The starting design was a nanobody directed at a glutaredoxin family protein from Synechococcaceae.

Target: MALTLVLFSRTGCCLCQQLEQRLRRLELPWPLEVRRIDADPALRLRYDLEVPVLAAADPGSGGWRDLPRPSPRLQGEALGRWLERAMATAAQARLGPPSSD

Starting nanobody: QVQLQESGGGVVGPGGSLRLACAFSGRTSNIVLIAWFRQTPGEERDFVAAILMNRPRTSYGDFVEGRFTITRDNAKNTVNLQMNFLKPEDTADYYCAALVRSEGNFYEWYWGQGTQVTVSS

In silico complex, binder last:
Amino acid sequence: MALTLVLFSRTGCCLCQQLEQRLRRLELPWPLEVRRIDADPALRLRYDLEVPVLAAADPGSGGWRDLPRPSPRLQGEALGRWLERAMATAAQARLGPPSSD
Amino acid sequence: QVQLQESGGGVVGPGGSLRLACAFSGRTSNIVLIAWFRQTPGEERDFVAAILMNRPRTSYGDFVEGRFTITRDNAKNTVNLQMNFLKPEDTADYYCAALVRSEGNFYEWYWGQGTQVTVSS
């Protein structure tokens, strides 16, 4: 199952915009989904002070796993390799509870 | 696992008040926040209010306009929604939801079954 790379972001966040641009310059092997928290007040309450946040989401499960923060110095190929390791670690962890509900 | 049970719904006249409660149980230390949503048939769920479990921070939907207050009662393991000055437009099923963080920073929502609020003119 292919994971989605999620970027939690908000309007007016310069660091969010910079990270998004660094990601879009890469040929990523996963879809990139930018989730803006401005229109989701519950997620804004969780993430407003922490954006940008990268996460791995299974499109079918509705859950996600936060990834570590990449160094702001990582760019280009080095960032791509870091992401591959972070996403691989997330893929090996179980997504969602074993018996949901 | 986290379990949620709403209570306090009912029928009230315009301008009236109701107090909803969301009782939470199970692995409650994993709850990051509790939120209330509402839904009318054929529409998407609307955000009503949310409260962080570890900090005194709250958020409200714009339509609330200062009429509702979300609070936590640590002694009863409940999150309450005090709803004042109710309008017919507030008629909906009200759902409690928990954003839960489990092992490995995995986040997911758990939902209650809902409680009906009816504001009849």

Residues were numbered sequentially along each chain, without an antibody numbering scheme. All structures and outcomes here were computed, and none was tested experimentally.

The binder sat across a helix and a strand of the target. Its Leu33, Phe47 and Trp109 covered the helix around Ala42, while its Leu52 and Arg57 met Leu45. CDR3 ran along the target's Gly63 to Asp66, making backbone hydrogen bonds. Each mutant was built from the running best and compared with it.

Arg57→Trp + Tyr107→Trp altered a CDR2 residue resting on target Leu45 and a CDR3 residue that hydrogen-bonded to target Arg46 and lay against Trp64 and Asp66. This pair was predicted to weaken binding greatly. No reliable bound arrangement emerged. Two bulky indoles may have been hard to fit, but their effects could not be separated.

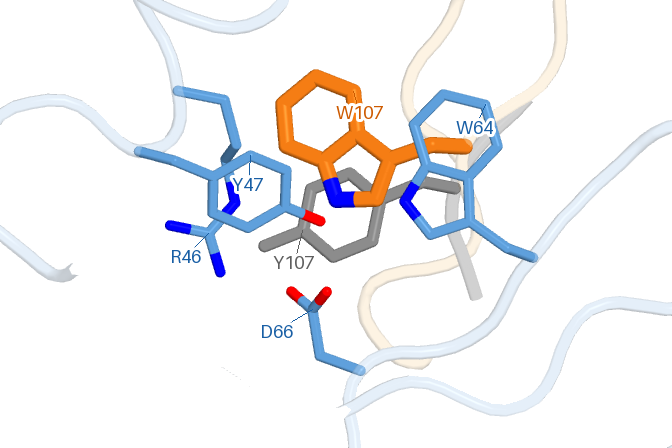
Tyr107→Trp, with the old side chain gray, the new one orange, and target Arg46, Tyr47, Trp64 and Asp66 blue. Only one of the repeated predictions is pictured each time, with dashes for its possible hydrogen bonds; the text follows the consensus of the predictions, so the two can differ.

Ala50→Ile + Leu52→Arg changed two CDR2 residues, the first grazing target Leu45 and the second seated against it. The likely effect was much weaker predicted binding. The binder found no convincing placement, perhaps because extra bulk and charge suited this nonpolar patch poorly.

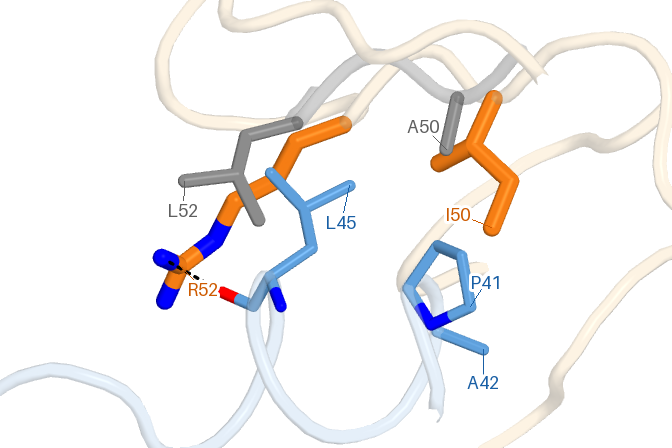
Ala50→Ile + Leu52→Arg near target Pro41, Ala42 and Leu45.

Gly104→Glu + Tyr110→His replaced a CDR3 glycine whose backbone bonded to target Arg65 and a tyrosine without lasting contact. With both present, the binder's hold was expected to stay about the same. Glu104 kept the bond, which needed no particular side chain, and His110 remained disengaged.

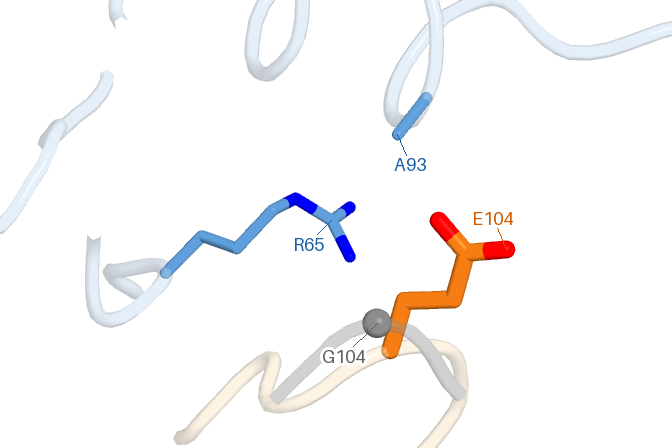
Gly104→Glu near target Arg65 and Ala93.

Glu108→Leu changed a CDR3 residue that only brushed target Gly63. It was predicted to leave binding essentially as it was. The leucine skimmed target Ser61, Gly62 and Gly63, apparently too lightly to matter.

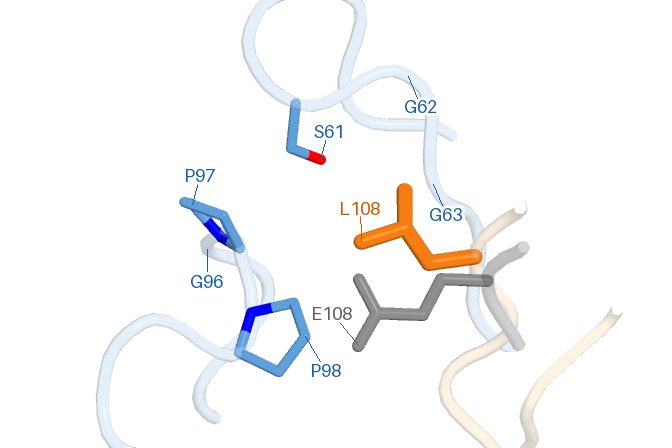
Glu108→Leu near target Ser61, Gly62 and Gly63.

Trp109→Gln removed the CDR3 ring covering target Ala42. The computed effect was far weaker binding, with no dependable docking. A smaller, polar side chain probably could not replace that broad nonpolar surface, which may also have supported the loop.

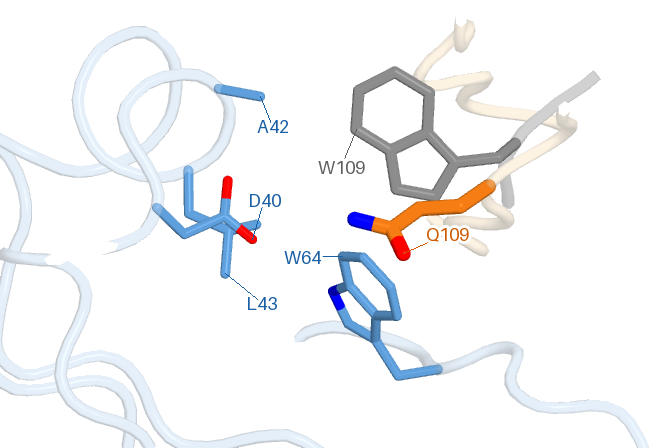
Trp109→Gln near target Asp40, Ala42, Leu43 and Trp64.

Val32→Gln + Arg57→Trp involved a CDR1 residue at the edge of target Arg46 and the arginine on target Leu45. The modelled hold loosened. Gln32 stayed marginal, and Trp57 hardly reached Leu45, suggesting that the flexible arginine fitted better. Since a complex still formed with Trp57, the earlier collapse probably involved Trp107.

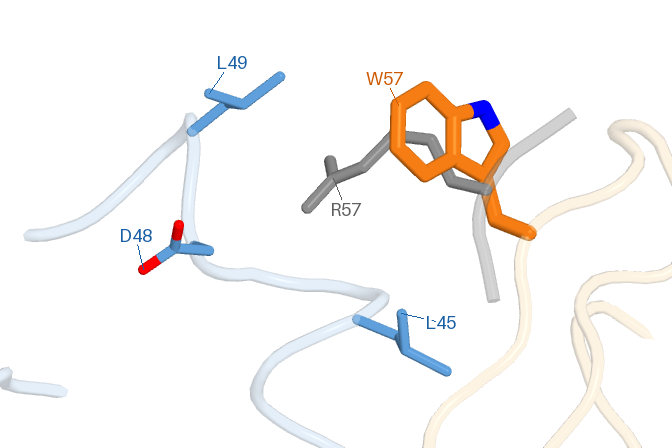
Arg57→Trp near target Leu45, Asp48 and Leu49.

Ala50→Arg + Phe106→Trp enlarged the alanine beside target Leu45 and the CDR3 ring lying over target Gly63, Trp64 and Arg65. Together they were predicted to weaken binding severely. No credible complex resulted, and crowding at either site could have been responsible.

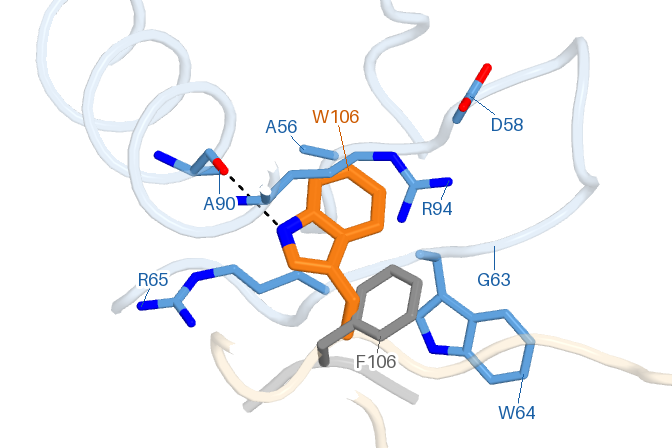
Phe106→Trp near target Asp58, Gly63, Trp64, Arg65 and Arg94.

Ser59→Asn + Asn105→Gly changed a CDR2 serine lightly touching target Pro41, Arg44 and Leu45, and a CDR3 residue paired backbone to backbone with target Asp66. Predicted binding got stronger, and this mutant became the running best. Asn59 hydrogen-bonded to the Pro41 backbone, while Gly105 gave up the pairing. The binder's Phe106 left target Gly63 and reached Leu3 and Arg94, and its Tyr107 gained a bond to Asp66, though its Leu33 and Glu103 lost contacts. The longer amide and a more pliable loop may both have helped.

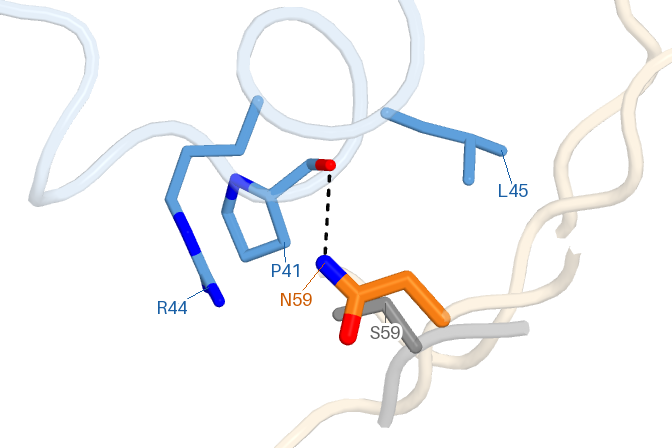
Ser59→Asn near target Pro41, Arg44 and Leu45.

Leu52→Ile + Arg55→Lys made conservative CDR2 swaps at the leucine on target Leu45 and an arginine with no stable partner. With these in place, the hold was expected to loosen. Ile52 still met Leu45 and Lys55 stayed free, so the contacts did not explain the loss.

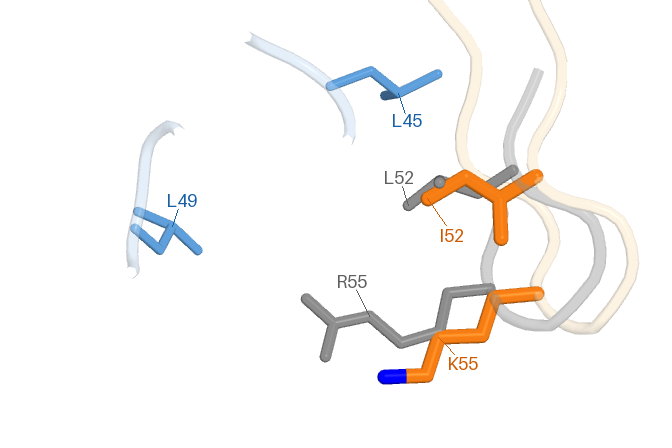
Leu52→Ile + Arg55→Lys near target Leu45 and Leu49.

Tyr107→Gln replaced a ring that lay against target Arg46 and Trp64 and hydrogen-bonded to Arg46 and Asp66. This mutation was predicted to strengthen binding, and it was carried forward. Gln107 kept both bonds, along with its packing and backbone pairing with Trp64. The binder's Phe106 added target Asp58, and its Glu108 bonded to target Ser61. A slim amide, able to donate and accept hydrogen bonds, seemingly served the charged pair while letting the loop settle.

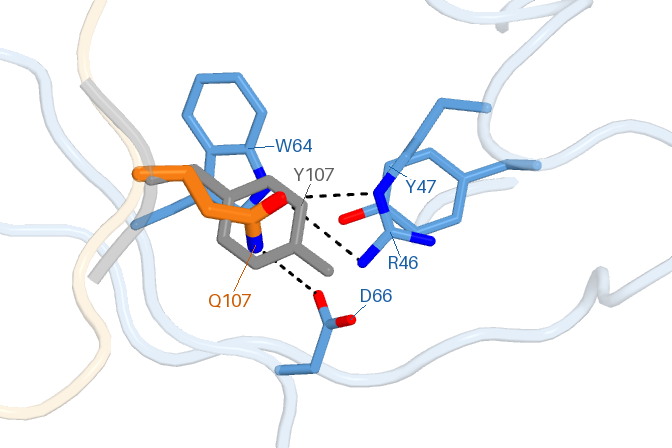
Tyr107→Gln near target Arg46, Tyr47, Trp64 and Asp66.

Arg55→Thr + Glu108→Gln removed charges from a residue now grazing target Glu50 and the one bonded to target Ser61. Computed binding was neither clearly stronger nor weaker. Thr55 lost touch and Gln108 merely brushed Ser61 and Gly63, so both original contacts looked dispensable.

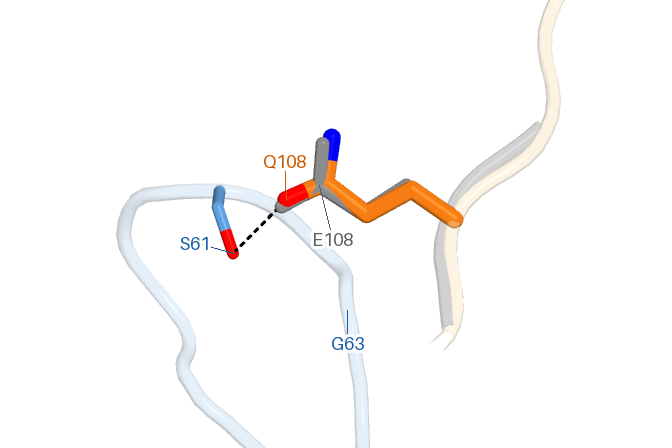
Glu108→Gln near target Ser61 and Gly63.

Phe106→Asp replaced the ring nestled among target Leu3, Asp58, Trp64, Arg65 and Arg94. The modelled hold loosened sharply. Asp106 formed a salt bridge with Arg94, but the packing vanished, as did the binder's Glu108 bond to Ser61. An ion pair apparently could not make up for an emptied pocket.

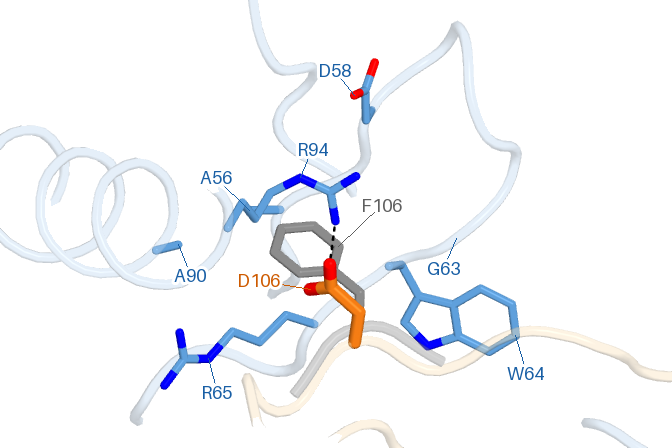
Phe106→Asp near target Asp58, Trp64, Arg65 and Arg94.

Leu99→Phe enlarged a CDR3 residue resting on target Trp64. It was predicted to weaken binding greatly. Phe99 still met Trp64, but the binder's Gln107 no longer lay against that ring and its Glu108 lost Ser61. The added bulk probably displaced the neighbouring stretch of loop.

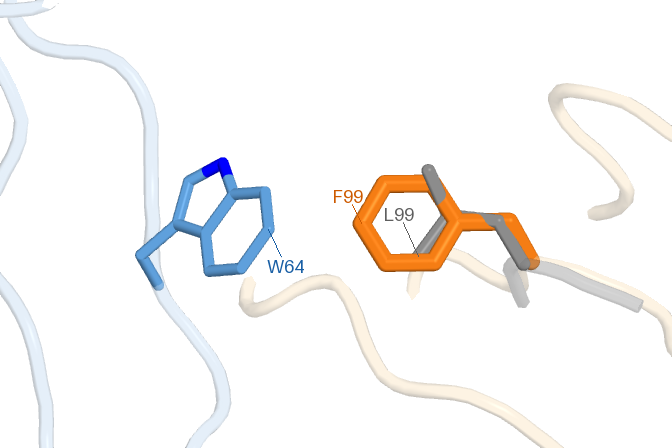
Leu99→Phe beside target Trp64.

Leu52→Ile + Glu108→Asp reshaped the contact with target Leu45 and shortened the acid bonded to target Ser61. The likely effect was weaker predicted binding. Ile52 kept its contact, while Asp108 traded the bond for contact with target Gly63. Both mutants carrying Ile52 had now lost ground, hinting that its branching fitted poorly, although it was never tested alone.

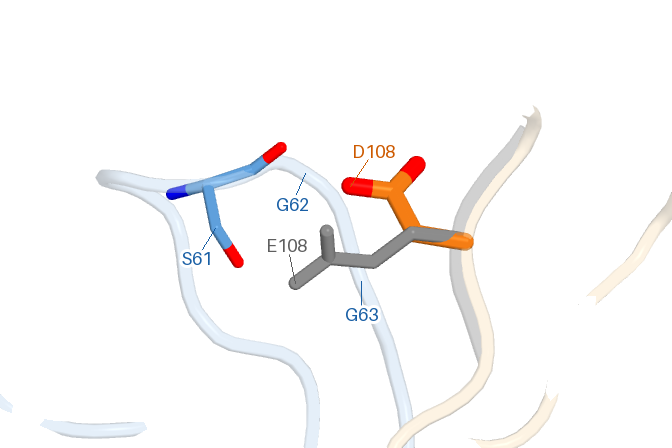
Glu108→Asp near target Ser61, Gly62 and Gly63.

Gly105→Pro stiffened a CDR3 position in light contact with target Trp64 and Arg65. With proline present, the hold was expected to loosen drastically. The binder could no longer be placed reliably, probably because proline restricted the backbone shape the loop needed.

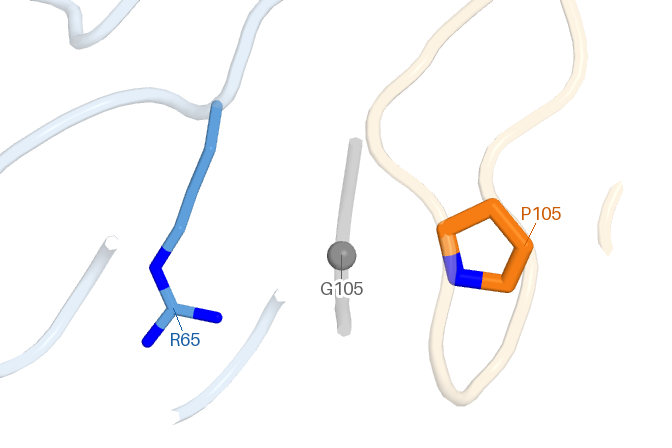
Gly105→Pro, laid onto the earlier design's pose, beside target Arg65.

Ile51→Met + Phe106→Tyr changed a CDR2 residue at the fringe of target Leu45 and added a hydroxyl to the ring reaching target Leu3, Asp58 and Arg94. The pair was predicted to weaken binding substantially. Met51 remained peripheral. Tyr106 bonded to target Ser61 and the Gly63 backbone but left those three pocket residues, and the binder's Asn59 lost Leu45 and its Glu108 lost Ser61. The hydroxyl may have drawn the ring out of position, though Met51 could have contributed.

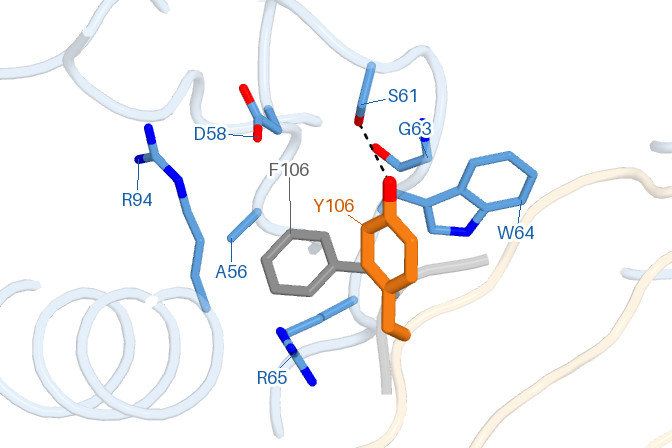
Phe106→Tyr near target Asp58, Ser61, Gly63, Trp64 and Arg94.

Asn30→Arg + Glu108→Leu altered a CDR1 residue clear of the target and the acid bonded to target Ser61. Computed binding got stronger, making this the running best. Arg30 had no lasting contact, Leu108 settled against target Ser61 and Gly63, and the binder's Phe106 extended to target Ala90. Leu108 had been neutral in the starting design, so either the remodelled loop now positioned it better or Arg30 helped indirectly.

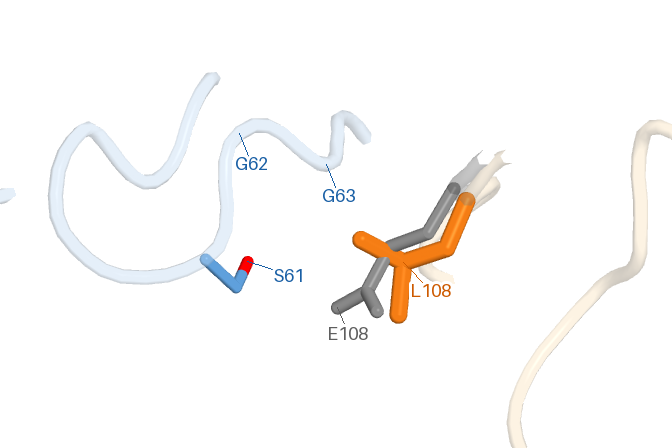
Glu108→Leu near target Ser61, Gly62 and Gly63.

Leu52→Phe + Arg57→Glu changed both residues lying on target Leu45, the arginine now also reaching Leu49. The modelled hold became much looser. Phe52 stayed on Leu45, but Glu57 scarcely met it and lost Leu49. The binder's Val32, Phe106 and Leu108 each lost a contact, while its Trp109 gained one. The larger ring or the shorter, oppositely charged side chain may have shifted the whole binder.

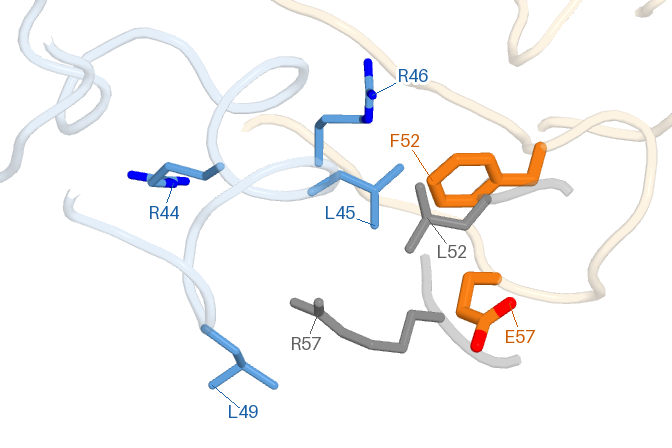
Leu52→Phe + Arg57→Glu near target Arg44, Leu45, Arg46 and Leu49.

Arg55→Gln + Thr58→Ile replaced a CDR2 arginine now salt-bridged to target Glu50 and a threonine grazing target Leu45. These mutations were predicted to leave binding about as it was. Gln55 lost the bridge and Ile58 stayed marginal, suggesting that this peripheral ion pair added little.

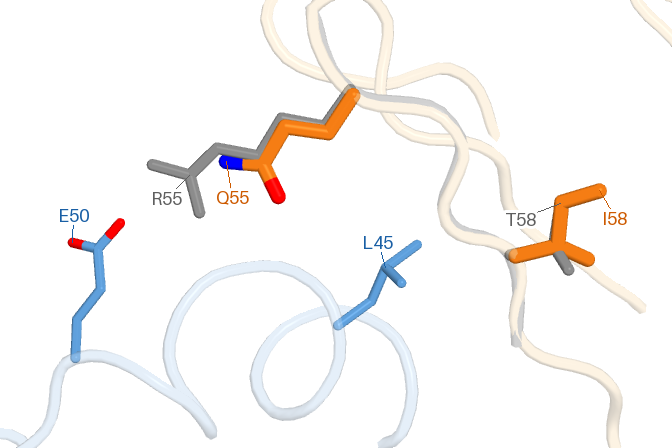
Arg55→Gln + Thr58→Ile near target Leu45 and Glu50.

The overall best carried Asn30→Arg + Ser59→Asn + Asn105→Gly + Tyr107→Gln + Glu108→Leu. It was predicted to bind far better than the starting design, with a confidently modelled interface.

Final nanobody: QVQLQESGGGVVGPGGSLRLACAFSGRTSRIVLIAWFRQTPGEERDFVAAILMNRPRTNYGDFVEGRFTITRDNAKNTVNLQMNFLKPEDTADYYCAALVRSEGGFQLWYWGQGTQVTVSS

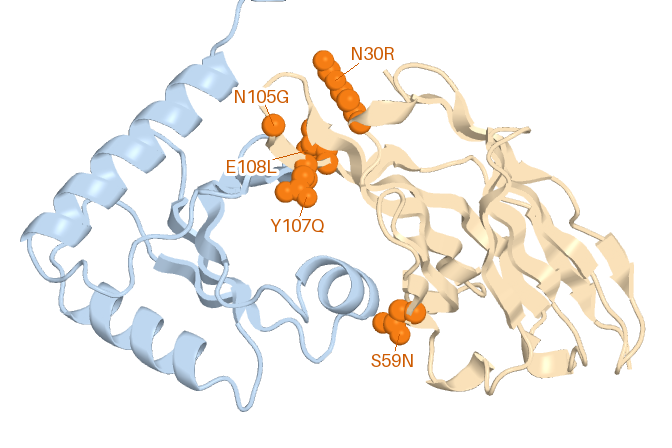
The whole final complex, with the target pale blue, the binder pale orange and the side chains that differ from the start as orange spheres.

The predictions favored close-fitting nonpolar cover for the target's helix, with the binder's Trp109 and Phe47 over Ala42, and its Leu52 and long Arg57 on Leu45. The binder's Asn59 added a bond to the target's Pro41 backbone. Along the strand, they favored binder Leu99 against target Trp64, and phenylalanine at binder position 106 in the pocket lined by Leu3, Asp58, Trp64, Arg65, Ala90 and Arg94. Position 107 suited a slim amide, which finally bonded to target Arg46, Tyr47 and Asp66 while its backbone paired with Trp64. Flexible Gly105 and nonpolar Leu108 belonged to the best design, though each arrived with a second mutation.

The predictions disfavored extra bulk at binder position 99, proline at 105, and small polar replacements for the rings at 106 and 109. Mutants that altered positions 50, 52 or 57, or enlarged the ring at 106, also fared worse, always with another mutation present. Peripheral salt bridges and hydrogen bonds seemed to matter less than keeping the central side chains seated.